# Side-chain changes in a minibinder against NrgA

Target, NrgA: MSAVIALAFAADPMARWSLRDAQTYLAVMPDLIRAFGAAAYDSDSADVSEDFGGAALWLPPGVEPDIETLERLIRENADPAILSEVDAIFDAMERYHPKVPHWYLPLIGADPARQGQGIGSALMRHALARCDAEGAAAYLESSNPRNISLYQRHGFDILGTIQAGSSPVVTPMLRPPQPAAR

Starting binder: ETLTEFVARQLSRIEDRKERRLVLMLFILGSLIIAGAMEPEEYEELRRFLTEEAEENYGDEDNFVRN

All structures and effects on binding described here were predicted by computer, and none was measured.

## 1. I34A

We begin in the binder's second helix with I34A, which ranked worse than the starting design, our first baseline. Ile34 had rested against the target's Ala22, Tyr25 and Leu26; with alanine, the binder could not be placed reliably. A lone methyl group was probably too small for that hydrophobic patch.

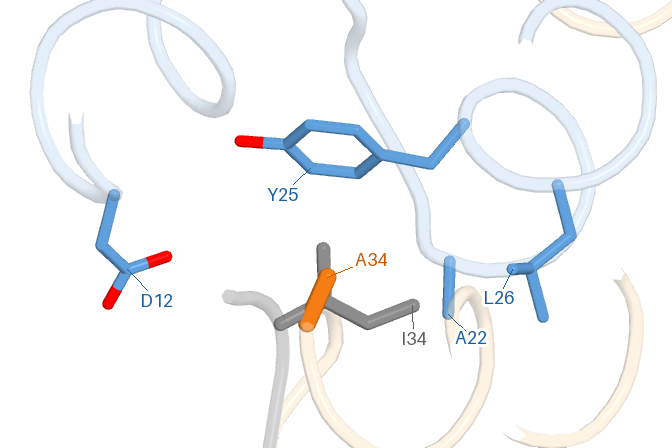
I34A overlaid on the baseline pose, with the old side chain gray, the new one orange, and target residues Asp12, Ala22, Tyr25 and Leu26 blue. In every panel, a dashed line is a polar contact in that particular model; the description keeps to bonds found in a majority of the models.

## 2. I33K

Next door, I33K was computed to be unfavorable. The binder's Ile33 had only grazed target Ala10, Asp12, Leu107 and Ile108, yet lysine left the binding mode uncertain. Those largely nonpolar surroundings may have suited a charge poorly, despite the nearby aspartate.

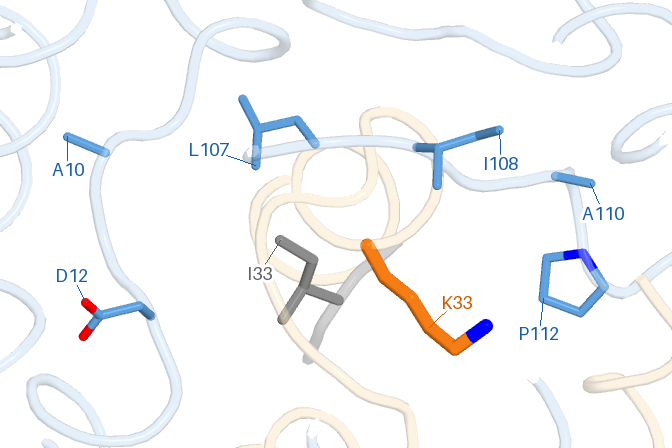
I33K with target Ala10, Asp12, Leu107 and Ile108.

## 3. I34S

Back at binder position 34, I34S ranked worse too. No dependable arrangement emerged to replace isoleucine's packing against target Ala22, Tyr25 and Leu26. Serine is polar and alanine is not, but both are small, which suggested that the position needed hydrophobic bulk.

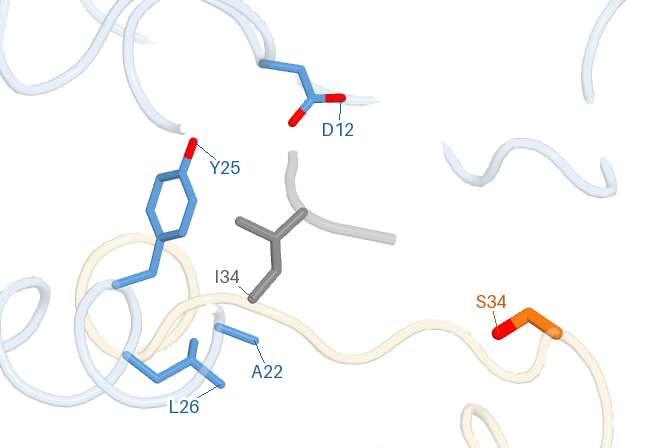
I34S overlaid on the baseline pose, beside target Ala22, Tyr25 and Leu26.

## 4. L29F

With L29F, also in the second helix, the modelled interface deteriorated. Leucine had nestled against Ala55, Leu107 and Ile108 on the target's strands, whereas the phenylalanine design found no convincing placement. Both residues are hydrophobic, so the likely difficulty was fitting a broad, rigid ring.

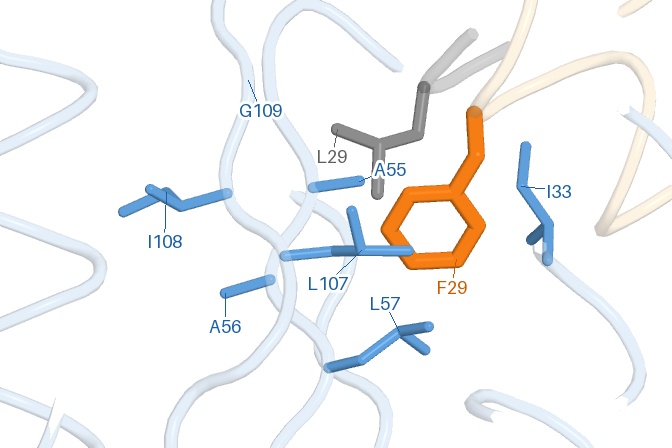
L29F among target Ala55, Leu107 and Ile108.

## 5. G36Y

G36Y, near the end of that helix, ranked below the baseline. Glycine had just brushed the target's Arg16, and with tyrosine the complex became uncertain. There may have been too little room for a large side chain.

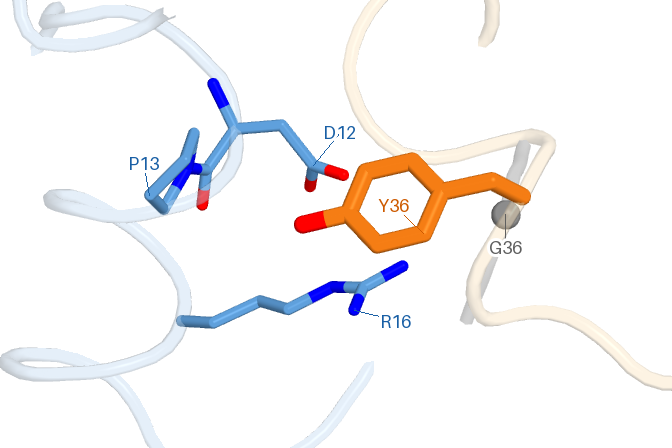
G36Y overlaid on the baseline pose, near target Asp12, Pro13 and Arg16.

## 6. D62F

Now to the binder's C-terminal loop, where D62F improved the modelled interface. Aspartate had lacked a stable partner, while phenylalanine lay against target Val48 and Phe52, plausibly covering nonpolar surface that a carboxylate suited poorly.

The whole binder also shifted. Its Ile28 reached target Phe52, its Ile34 reached target Leu7, and its Leu3 left target Gln23 and Leu26 for Val4, so the benefit may not have been purely local. This design became the baseline.

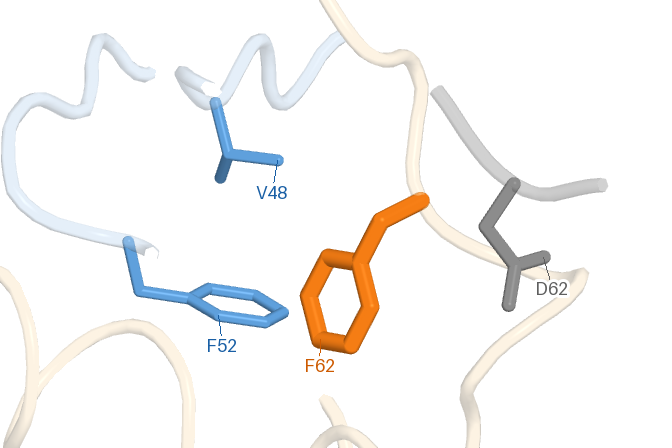
D62F with target Val48 and Phe52.

## 7. F27V

F27V, in the second helix, left the ranking about the same. Phenylalanine had leaned on target Leu7, which the shorter valine scarcely reached. Meanwhile, binder Met25 picked up target Ala56 and binder Phe62 picked up target Ala46, perhaps offsetting the loss. The baseline kept Phe27.

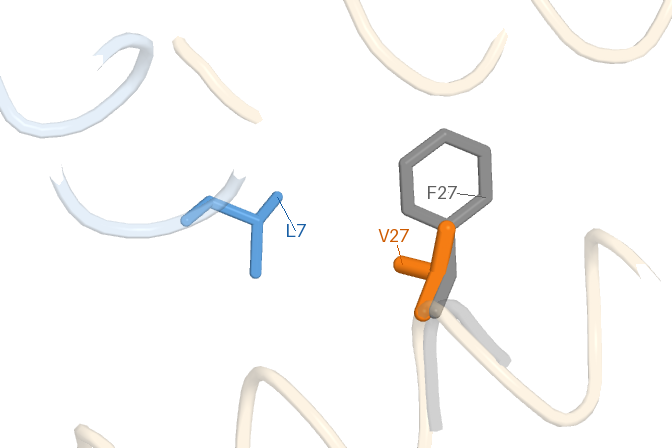
F27V beside target Leu7.

## 8. E19I

Earlier in the same helix, E19I was computed to be unfavorable. Glutamate had touched target Tyr41, and isoleucine added target Ile33 and Arg34. Elsewhere, some contacts formed, but binder Tyr43 and Phe64 lost their packing against target Asp111 and Glu50, respectively. The contacts gave no clear explanation; notice that more local packing did not guarantee a better rank.

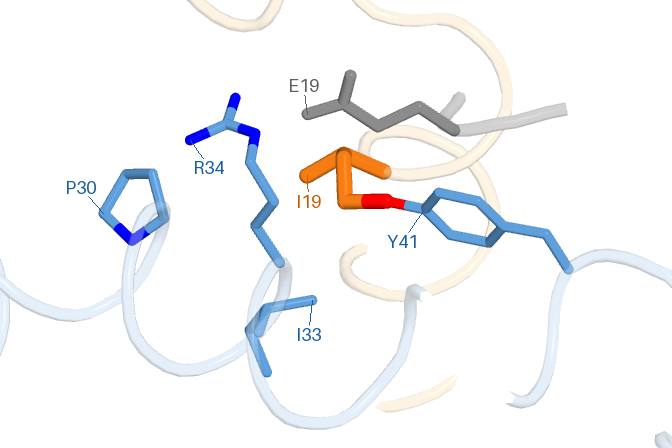
E19I with target Pro30, Ile33, Arg34 and Tyr41.

## 9. F64V

The design carrying F64V, in the terminal loop, ranked better. Phenylalanine had contacted target Val48, Glu50 and Phe52, and valine kept only Glu50. The binder moved again, returning its Leu3 to target Gln23 and Leu26 and its Phe6 to target Ala27.

Why might a smaller residue have helped? Binder Phe62 already covered target Val48 and Phe52, so two rings may have been competing for one patch. F64V joined D62F in the baseline.

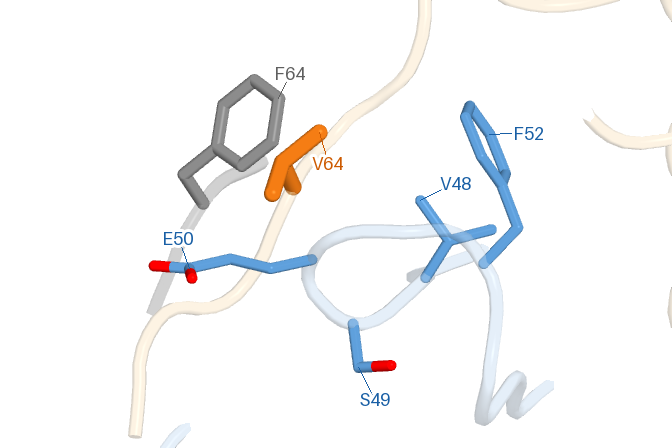
F64V with target Val48, Glu50 and Phe52.

## 10. A54W

In the third helix, A54W made the modelled interface deteriorate sharply. Alanine had sat against target Phe52, and tryptophan left no trustworthy pose. The large indole probably crowded a spot that binder Phe62 also approached.

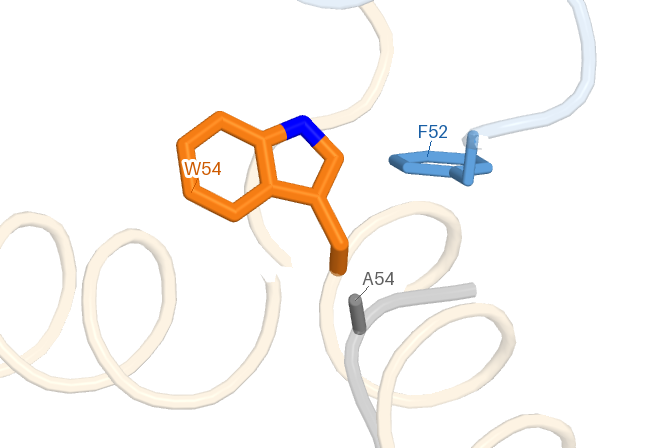
A54W beside target Phe52.

## 11. S31M

S31M, in the second helix, ranked far worse. Serine had lightly touched target Leu26, while methionine found no lasting partner. Binder Val23 and Leu26 lost target Pro30 and Met29, respectively, and binder Arg47 came near the similarly charged target Arg114. The longer side chain may have disturbed how the helix was seated.

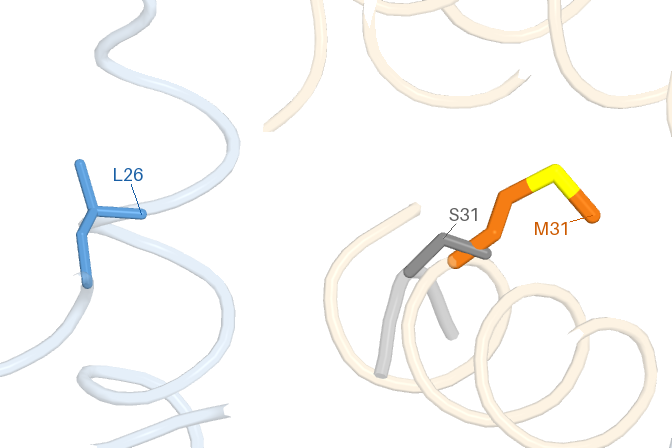
S31M beside target Leu26.

## 12. I33L

I33L was computed to be strongly unfavorable. In this baseline, the binder's Ile33 fitted against target Ala11, Leu107 and Ile108; with leucine, the binder's position was unresolved. Since the two residues are isomers, the result pointed to where the side chain branched.

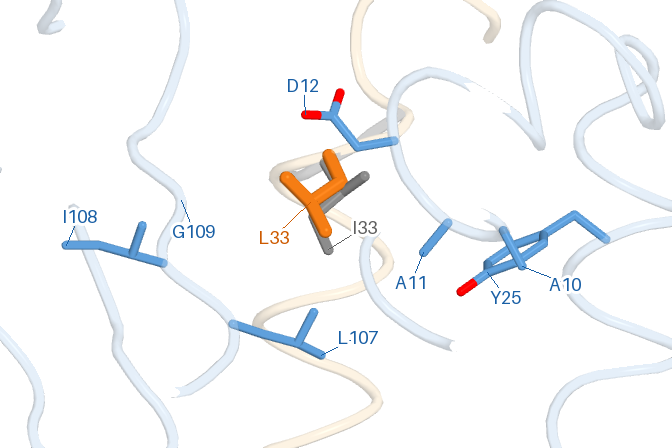
I33L among target Ala11, Leu107 and Ile108.

## 13. F27M

With F27M, the modelled interface deteriorated. The ring had by now been lying across target Leu26, Met29 and Pro30, whereas methionine merely skimmed target Val4 and Ile5. Binder Leu3 also lost target Gln23 and Leu26. The ring may have steadied this particular pose, since valine had been tolerated in a different one.

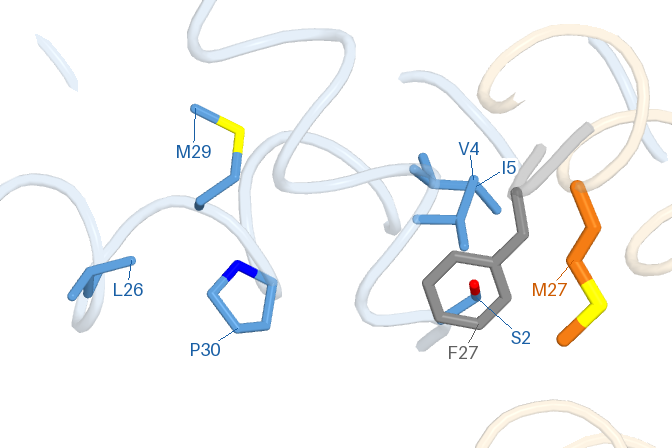
F27M with target Val4, Ile5, Leu26, Met29 and Pro30.

## 14. M25F

Two residues away, M25F ranked far better. Methionine had contacted target Ala46 and Val48. Phenylalanine kept both and extended to target Ala55 and Leu57, while binder Leu29 gained target Ala56. The flat ring apparently filled this hydrophobic stretch of the strands more completely. The change was carried into the baseline.

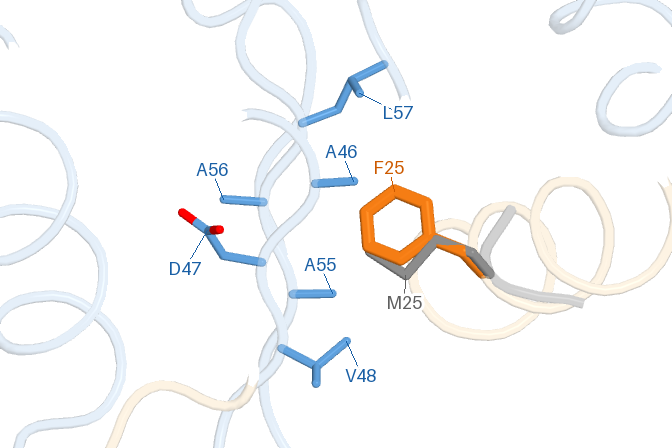
M25F among target Ala46, Val48, Ala55 and Leu57.

## 15. I33L

Repeated on the baseline containing Phe25, I33L again ranked far worse. Isoleucine had packed against target Asp12, Tyr25, Leu107 and Ile108, but leucine made only glancing contact with Leu107, Ile108 and Gly109. Binder Leu22 and Val23 also lost the target's Ile33, suggesting that a small mismatch in shape had loosened packing along the helix.

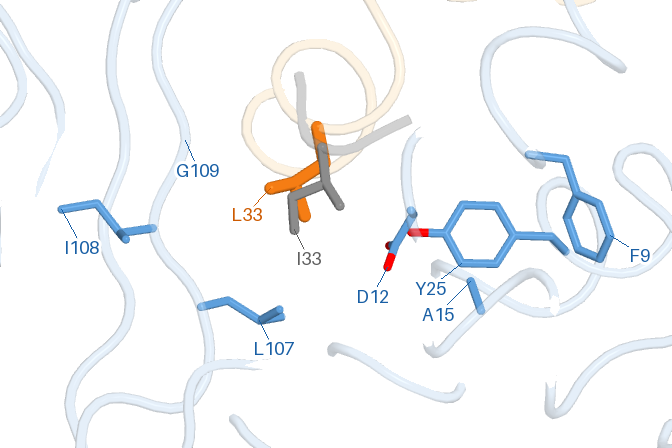
I33L with target Asp12, Tyr25, Leu107, Ile108 and Gly109.

## The resulting design and its lessons

The best design combined M25F, D62F and F64V. It ranked far better than the start, and its interface was predicted with confidence.

Final binder: ETLTEFVARQLSRIEDRKERRLVLFLFILGSLIIAGAMEPEEYEELRRFLTEEAEENYGDEFNVVRN

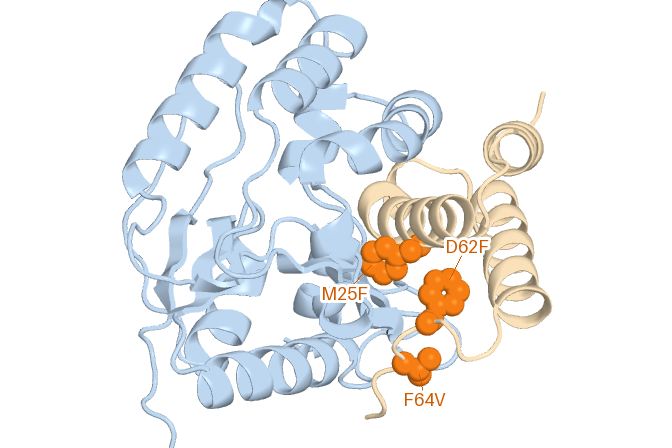
The final complex, with the target pale blue, the binder pale orange, and the side chains from M25F, D62F and F64V as orange spheres.

So what did NrgA want from a binder? The predictions favored a closely fitted hydrophobic second helix, with phenylalanine at 25 and leucine at 29 against the target's strands, and isoleucine at both 33 and 34. At binder position 27, phenylalanine was preferred to methionine. In the terminal loop, they favored an aromatic ring at 62 over target Val48 and Phe52, accompanied by the smaller valine at 64.

They disfavored shrinking binder position 34, putting lysine or even leucine at 33, replacing glutamate with isoleucine at 19, and the bulkier residues tried at 29, 31, 36 and 54. Added bulk was computed to help where nonpolar target surface seemed to have room for it.